# Fitting a nanobody to an Aha1-like domain

How does a binder grip a surface where greasy side chains lie among negative charges? Burying hydrocarbon is favorable, but covering a carboxylate costs it water unless a polar partner compensates. This site on the Activator of Hsp90 ATPase homologue 1/2-like C-terminal domain-containing protein from Corynebacterium poses that problem across helices, strands and loops.

Target: MDPATITLTVQLPTTPTRAFRALTRSSQLRQWFGDVLDYDRSLLVFGAGRQLTFISDGTIGQGQVTVFRPPSVLEYSWNNETLRFDLDAEGEETSLTFTNTIHGAEAAVIADAAGPEWEEALDRLRALFIEPPTTVDSGGVE

Starting nanobody: QVQLQESGGGLVQAGGSLRLSCAASGSLFRILYMGWYRQAPGKQREFVAISLPGFTYYAGSVKGRFTISRDNAKNTVYLQMNSLEPEDTAVYYCNVKRFLFSYWGQGTQVTVSA

This is the structural model for those sequences.
């Protein structure tokens, strides 16, 4: 059965190193990846071959990092889906290409439905690198 | 947290009908779809039907015989199963997909006798 893919590209006003950090650090993932995930209980330690555990509302899933090449490539499995991020420097910005691979008889339908959700998530990722308005709290200090 | 309660399974003779229900409760934001999967003895869990906003999708083996429907006010999905055959015998699982996460009910047994 042929897999289905979602492929999305977003331009990030930051370096590949800073973008890669936002893909791999729990404190940043919780700001863009989604509020469905329990970031306090999940095991999200990225490195070559590392096992990942995703926890959400009593559901536990397993994944594994399959490609870890900072700052340019991150790929990991989530059950039988795959999430992949390719980062290319483009001047002072980064072009991020996101690829989600889905399996099953229903894969194409799921991919079409999930695309808008990933677009919104990637928009939130981009927003991490845009200077907030003047009422910003000091949370941007590293 | 997401909780799923299936009902409506049972024993039925070939050619008969059953209607399954699944009531969903808890944190139901960002639902991608609600649907049904099944697992026969000795086989892997397989797709049956899913309901998405504005359309439905069926496995080829059940298309024309099974109908999925939703009551959004009750967060309940139904599976009307007509023209049942012994090959439909399985545990039927309600499924909700929320972004990357799948949530499963406990399952309800459907047994179709010849």
């Amino acid at each position: 059965m042929d897999p289905a893919t979602i492929t999305l590209t977003v331009q990030l006003p930051t370096t590949p190193t800073r973008a890669f950090r936002a893909l791999t650090r729990s404190s940043q993932l919780r700001q863009w990846f989604g509020d469905v995930l329990d970031y306090d209980r999940s095991l999200l330690v990225f490195g070559a071959g590392r096992q990942l555990t995703f926890i959400s509302d009593g559901t536990i899933g397993q994944g594994q990092v399959t490609v870890f090449r900072p700052p340019s490539v991150l790929e990991y499995s989530w059950n039988n889906e795959t999430l992949r991020f390719d980062l290319d420097a483009e001047g002072e910005e980064t072009s991020l290409t996101f690829t989600n691979t889905i399996h099953g008889a229903e894969a194409a339908v799921i991919a079409d439905a999930a695309g808008p959700e990933w677009e919104e998530a990637l928009d939130r990722l981009r927003a991490l690198f845009i200077e907030p308005p003047t009422t910003v709290d000091s949370g941007g200090v590293e | 947290q997401v909780q799923l309660q299936e009902s409506g399974g049972g024993l039925v003779q070939a050619g008969g009908s059953l209607r399954l229900s699944c009531a969903a409760s808890g944190s139901l934001f960002r639902i991608l779809y609600m649907g049904w999967y099944r697992q026969a003895p000795g086989k892997q869990r397989e797709f049956v039907a899913i309901s998405l906003p504005g359309f439905t999708y069926y496995a080829g083996s059940v298309k024309g015989r099974f109908t999925i429907s939703r009551d959004n006010a009750k967060n309940t999905v139904y599976l009307q199963m007509n023209s049942l055959e012994p090959e439909d015998t399985a545990v039927y699982y309600c499924n909700v997909k929320r972004f990357l996460f799948s949530y499963w009910g406990q399952g309800t047994q459907v047994t179709v006798s010849a």

Numbering is sequential along each chain, with no antibody scheme. Every structure here, and every gain, loss or tie, comes from calculation rather than experiment. Each design is compared with its parent, the best design so far.

## Design 1: Leu32Val and Leu52Tyr

What follows from shrinking a CDR1 leucine while enlarging one in CDR2?

Result: The pair is predicted to be very harmful, and the parent stays. In the parent, Leu32 rests on target Ala113 and Ala114, and Leu52 on target Val109. The variant cannot be placed reliably, so its contacts offer no explanation.

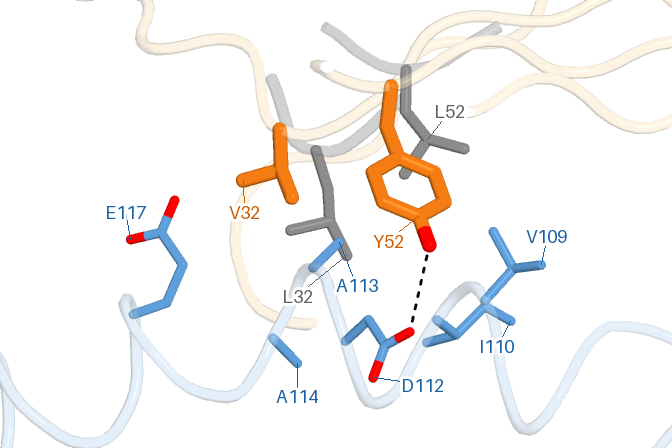
Leu32Val and Leu52Tyr near target Val109, Ala113 and Ala114, with old side chains gray, new ones orange and target residues blue. Throughout, dashed lines are the polar contacts of just the one model drawn; the text goes by what most predictions agree on, which may be fewer bonds.

## Design 2: Phe29Leu and Leu32Ile

How do these hydrophobic substitutions in CDR1 fare?

Result: The design is inferior by the score and is set aside. Phe29 lies against target Val36, whereas leucine only grazes target Asp35. Ile32 keeps target Ala113 but trades Ala114 for Glu117. Either mutation could loosen the nonpolar fit.

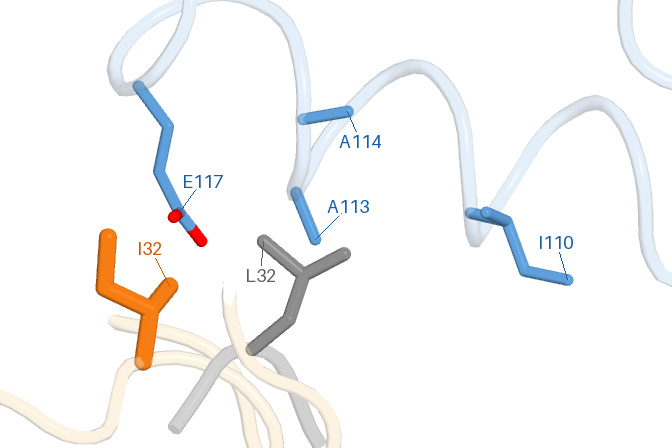
Leu32Ile beside target Ala113, Ala114 and Glu117.

## Design 3: Lys97Arg and Leu100Ile

What do two conservative mutations in CDR3 do?

Result: A stronger binder is expected, and this becomes the parent. Arg97 preserves lysine's salt bridge to target Glu81 but leaves Ile110. Ile100 stays among target Phe33, Trp78 and Trp118, giving up Leu83 and a backbone hydrogen bond to Trp78. Binder Arg30 also ceases to crowd target Arg124. Less repulsion may help, but the contacts do not clearly explain the gain or credit either mutation.

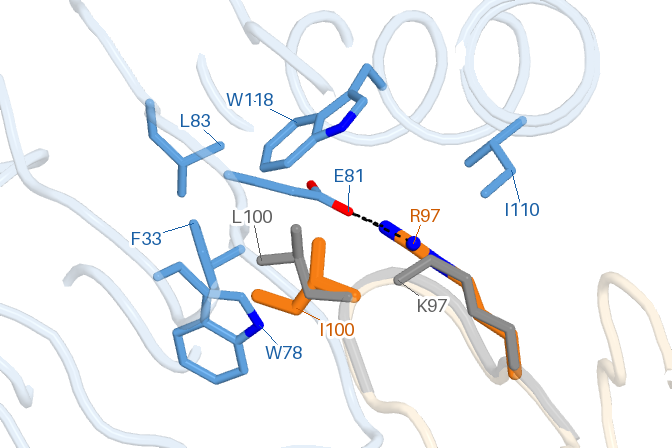
Lys97Arg and Leu100Ile among target Phe33, Trp78, Glu81, Ile110 and Trp118.

## Design 4: Leu32Val

What happens when CDR1 position 32 alone loses a carbon?

Result: The mutation is predicted to be harmful and is dropped. The parent's leucine spans target Ala113, Ala114 and Glu117, while valine meets only Glu117. Alanines project little from a helix, so covering them probably takes leucine's reach.

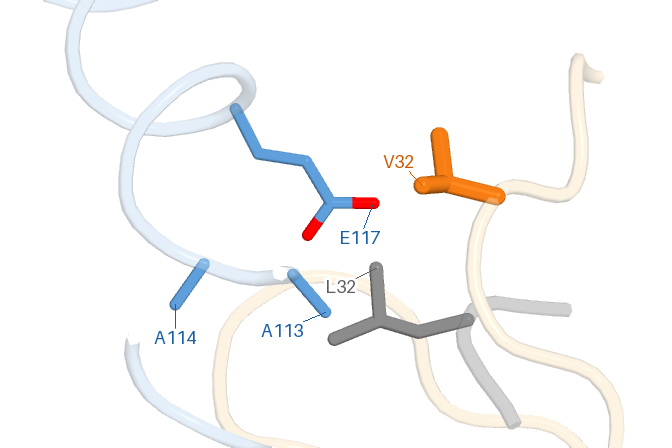
Leu32Val against target Ala113, Ala114 and Glu117.

## Design 5: Phe29Ile and Phe99Ile

How does isoleucine compare with phenylalanine in CDR1 and CDR3?

Result: This design is expected to be a weaker binder, so the parent remains. Position 29 loses its hold on target Asp35 and Val36. Ile99 keeps target Trp118 and meets Glu117, but abandons Phe33 and Val36. The broad rings may cover this surface better, though their contributions are not separated.

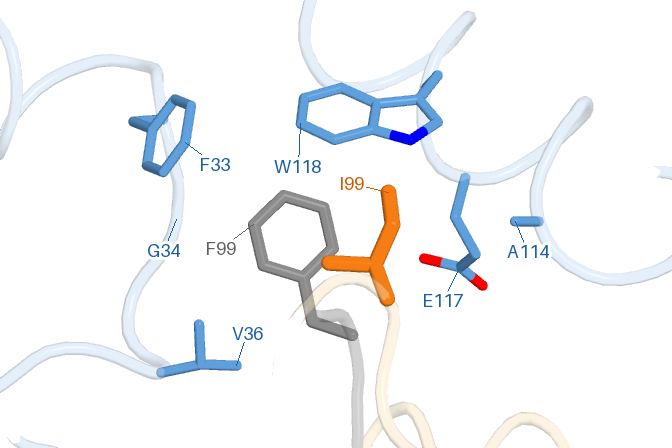
Phe99Ile near target Phe33, Val36, Glu117 and Trp118.

## Design 6: Leu32Asp and Arg98Glu

What is the effect of adding acids to CDR1 and CDR3?

Result: By the score the design is far inferior, and it is discarded. No dependable binding arrangement emerges. In the parent, Leu32 touches target Glu117 as well as the alanines, and Arg98 pairs with target Asp57. Both new carboxylates would face acids, making repulsion a plausible cause.

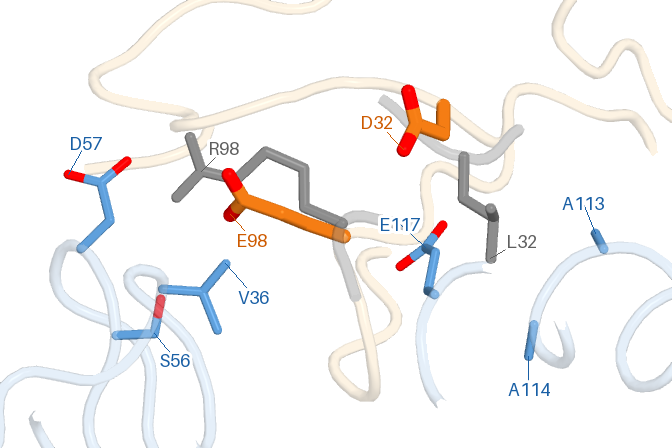
Leu32Asp and Arg98Glu near target Asp57, Ala113, Ala114 and Glu117.

## Design 7: Leu52Tyr

How does this CDR2 tyrosine fare on its own?

Result: A much weaker binder is expected, and the parent stands. Leu52 only brushes target Val109 and Ala113. Tyrosine presses on Ala113 and hydrogen bonds to its backbone, but binder Leu32 loses both target alanines and binder Arg98 loses target Asp57. The larger ring seems to displace more useful contacts than it makes.

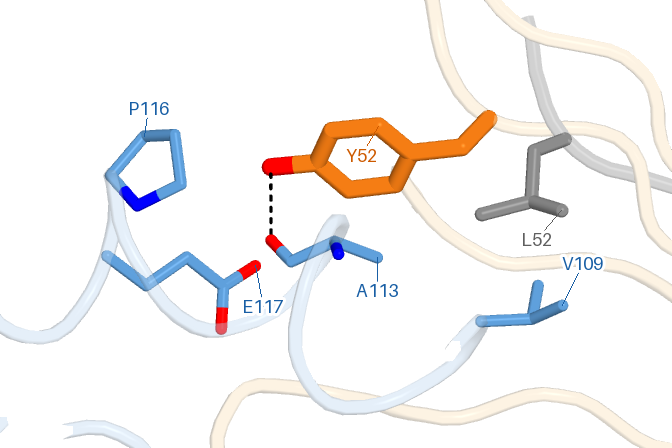
Leu52Tyr beside target Val109 and Ala113.

## Design 8: Phe29Leu and Arg30Gly

What comes of trimming neighboring CDR1 side chains?

Result: Together the mutations are predicted to be harmful, and neither is kept. Phe29's contact with target Asp35 and Val36 disappears, as does Arg30's salt bridge to target Glu120. Binder Leu32 also leaves the target alanines, perhaps because glycine makes the loop more flexible.

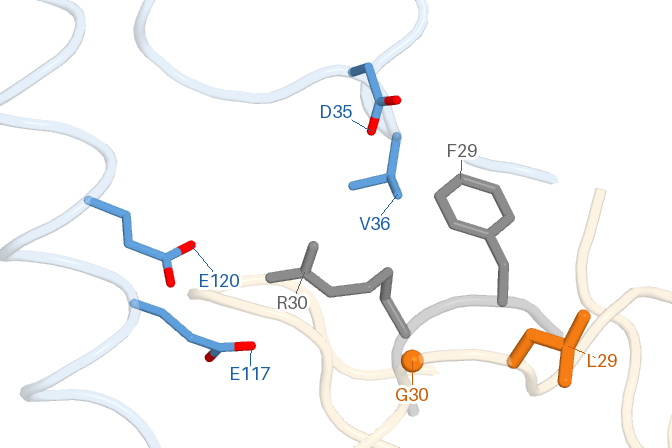
Phe29Leu and Arg30Gly near target Asp35, Val36 and Glu120.

## Design 9: Tyr57Trp and Arg97Lys

What if CDR2 takes a larger ring while CDR3 regains its lysine?

Result: The combination is far inferior by the score and is dropped. In the parent, Tyr57 covers target Glu106 and Val109, and Arg97 pairs with target Glu81. The variant's position is too uncertain to read contacts. Since lysine makes that salt bridge in the starting design, tryptophan's bulk is the likelier, though unproven, cause.

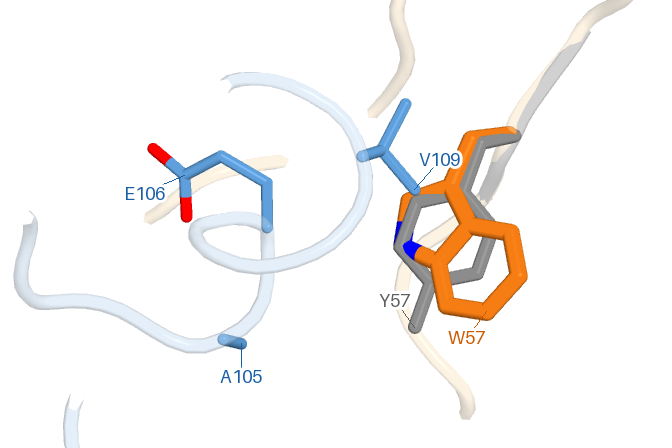
Tyr57Trp laid onto the parent's pose beside target Ala105, Glu106 and Val109.

## Design 10: Tyr33Leu

Does it matter whether CDR1 position 33 is aromatic?

Result: The mutation is predicted to be harmless, but with no clear gain the parent stays. Tyrosine and leucine both lean on target Ile110, suggesting that nonpolar surface matters here more than a ring or hydroxyl.

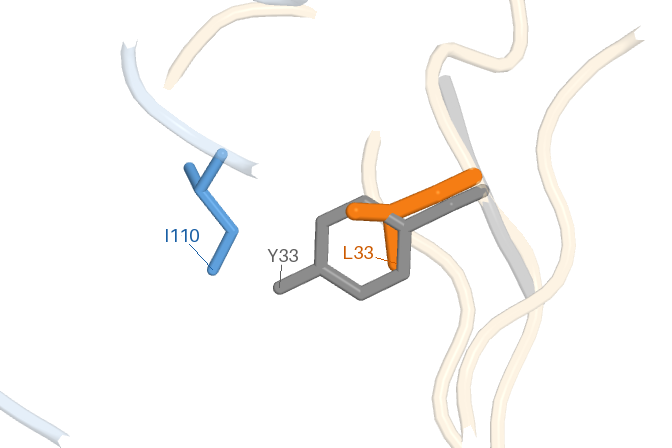
Tyr33Leu next to target Ile110.

## Design 11: Ser27Ala and Phe29Ile

What does removing a hydroxyl and a ring from CDR1 do?

Result: The design is expected to be a weaker binder and is not retained. Alanine cannot make Ser27's hydrogen bond to target Asp57, and Ile29 again fails to settle on target Asp35 and Val36. Binder Leu32 slips off the target alanines too, so the whole loop may sit less well.

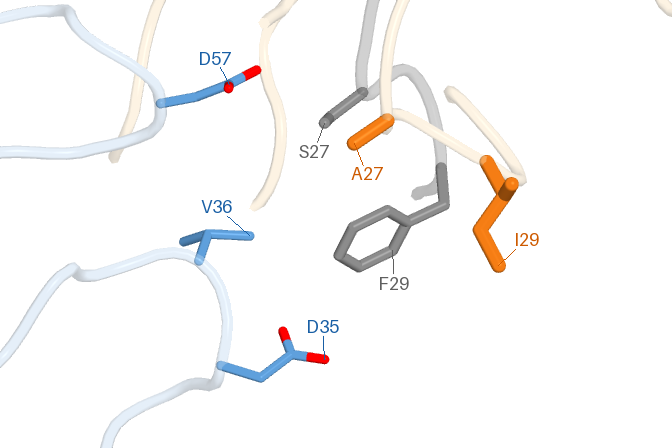
Ser27Ala and Phe29Ile near target Asp35, Val36 and Asp57.

## Design 12: Tyr57Phe and Ser102Gln

How does losing a CDR2 hydroxyl combine with gaining a CDR3 amide?

Result: The pair is predicted to be helpful and forms the new parent. Phe57 keeps tyrosine's contacts with target Glu106 and Val109 and adds Ala105. Ser102 scarcely meets target Thr59, whereas Gln102 forms a backbone hydrogen bond with it. Closer packing or a better-seated CDR3 could account for the gain.

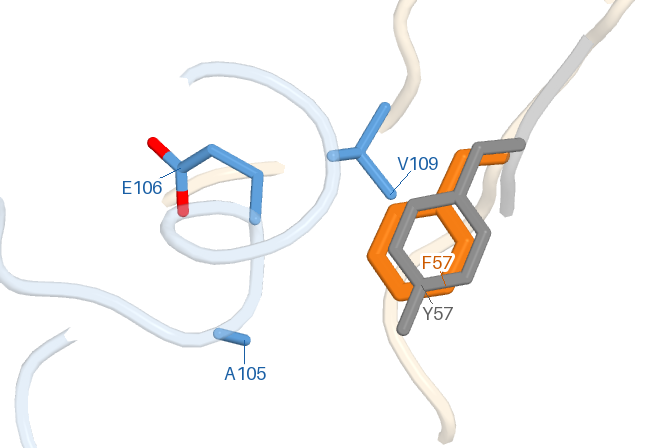
Tyr57Phe against target Ala105, Glu106 and Val109.

## Design 13: Phe101Ile

What happens when a branched side chain replaces this CDR3 ring?

Result: The design is superior by the score and becomes the parent. Isoleucine retains target Val36, Ser56 and Trp78 but loses Leu37. Binder Phe99 regains target Phe33, while binder Arg98 loses its salt bridge to target Asp57. A smaller residue may let the loop settle, although the contacts alone do not explain the improvement.

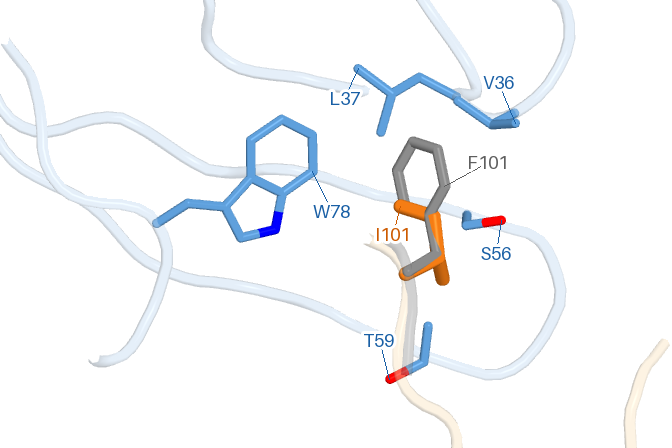
Phe101Ile among target Val36, Leu37, Ser56 and Trp78.

## Design 14: Phe99Leu and Ile100Val

How do smaller side chains fare at these adjacent CDR3 positions?

Result: Predicted binding is much weaker, so the parent holds. Leu99 loses target Val36 and picks up Ala121. Val100 keeps target Trp78 but exchanges Phe33 and Leu83 for Glu81 and Trp118. Binder Leu32 also leaves the target alanines. The smaller pair may fill the hydrophobic patch poorly.

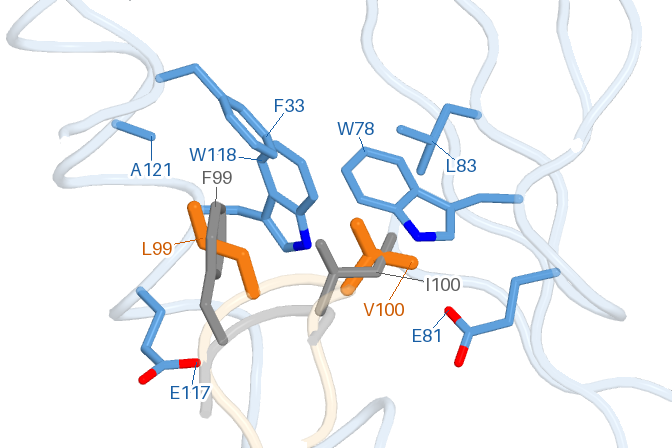
Phe99Leu and Ile100Val among target Phe33, Trp78, Leu83 and Trp118.

## Design 15: Phe99Leu

What does the leucine at CDR3 position 99 do by itself?

Result: Alone it is predicted to be very harmful, and it is dropped. Leucine keeps target Glu117 and Trp118, including the backbone hydrogen bond to Glu117, but misses Phe33 and Val36. Binder Leu32 again loses the target alanines, and binder Ile101 loses target Ser56. The ring appears to help seat both loops.

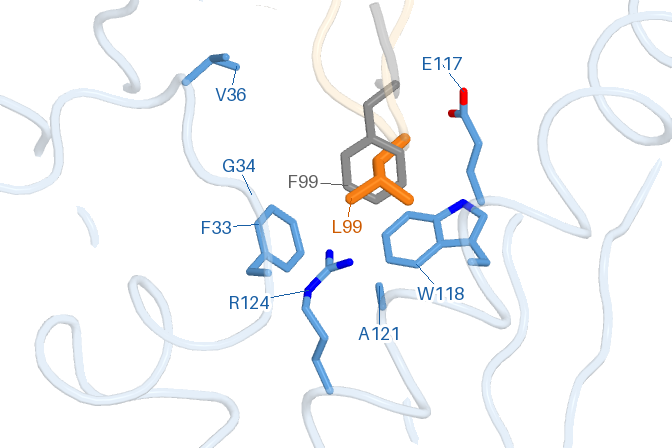
Phe99Leu near target Phe33, Val36, Glu117 and Trp118.

## Design 16: Phe55Ile

How does CDR2 respond to isoleucine in place of this ring?

Result: The two designs are about level by the score, and the parent is kept. Phe55 rests on target Val109, which isoleucine hardly reaches. That contact apparently contributes little.

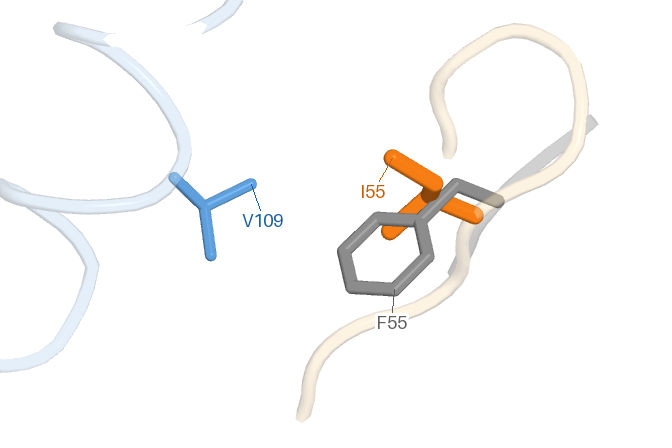
Phe55Ile beside target Val109.

## Design 17: Leu32Gln and Phe99Tyr

What follows from adding polar groups to CDR1 and CDR3?

Result: The design is expected to be a much weaker binder and is discarded. Gln32 makes no lasting contact where leucine covers target Ala113 and Ala114. Tyr99 gains hydrogen bonds to target Arg124 and the backbone of Phe33, but no longer packs against Phe33. Losing leucine fits the earlier pattern, though tyrosine's own effect is unknown.

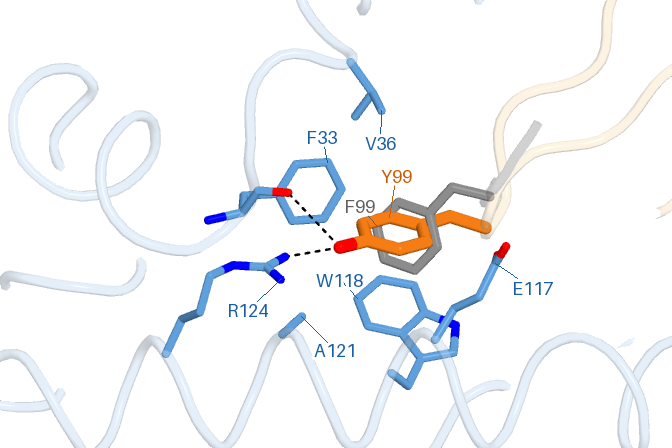
Phe99Tyr among target Phe33, Val36, Glu117, Trp118 and Arg124.

## Design 18: Phe57Tyr and Ile101Gln

What happens when CDR2 regains its hydroxyl and CDR3 takes another amide?

Result: The pair is predicted to be harmless, without displacing the parent. Either ring at position 57 covers target Glu106 and Val109. Gln101 keeps isoleucine's partners and adds hydrogen bonds to target Ser56, Trp78 and the backbone of Phe54. These may only repay the cost of burying an amide, or the two mutations may offset each other.

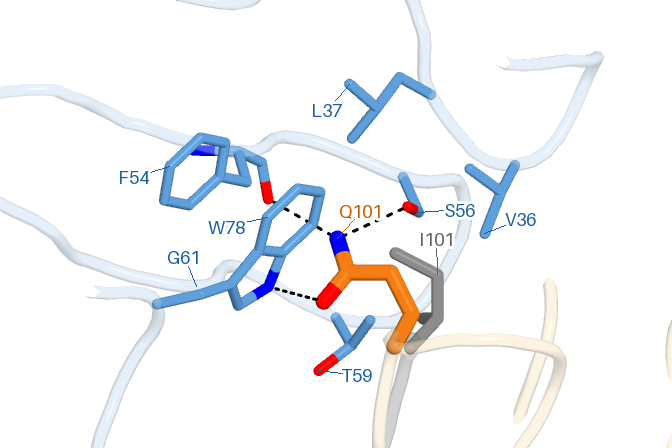
Ile101Gln among target Val36, Phe54, Ser56 and Trp78.

## The overall best design

Design 13 carries Tyr57Phe, Lys97Arg, Leu100Ile, Phe101Ile and Ser102Gln. It is far superior to the start by the score, and its interface is predicted with confidence.

Final nanobody: QVQLQESGGGLVQAGGSLRLSCAASGSLFRILYMGWYRQAPGKQREFVAISLPGFTFYAGSVKGRFTISRDNAKNTVYLQMNSLEPEDTAVYYCNVRRFIIQYWGQGTQVTVSA

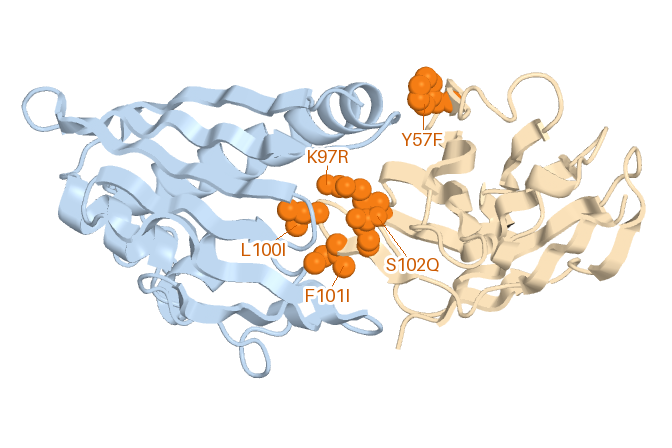
The whole final complex, with the target pale blue, the binder pale orange and side chains that differ from the start as orange spheres.

## What this target wants

The predictions favor a hydrophobic CDR3 core: phenylalanine at 99 against target Phe33, Val36 and Trp118, isoleucine at 100 against target Trp78 and Leu83, and isoleucine at 101 near target Val36 and Trp78. Glutamine at 101 is tolerated, at least alongside binder Tyr57.

On the target's helix, they favor leucine at binder position 32, covering Ala113 and Ala114, a contact lost in many inferior designs. Binder position 33 accepts tyrosine or leucine over target Ile110, and 55 accepts phenylalanine or isoleucine. Binder Phe57 covers target Glu106 and Val109.

Polar contacts border this core. Binder Arg97 pairs with target Glu81, while binder Tyr37, Gln102 and Tyr103 hydrogen bond to target Glu106, Thr59 and Ser56, respectively.

The predictions argue against valine at binder position 32, leucine at 99 and tyrosine at 52. On evidence from paired mutations only, they also discourage replacing Phe29, putting tryptophan at 57 and placing acids opposite the target's own. An added hydrogen bond is not expected to help when it comes at the cost of the nonpolar fit.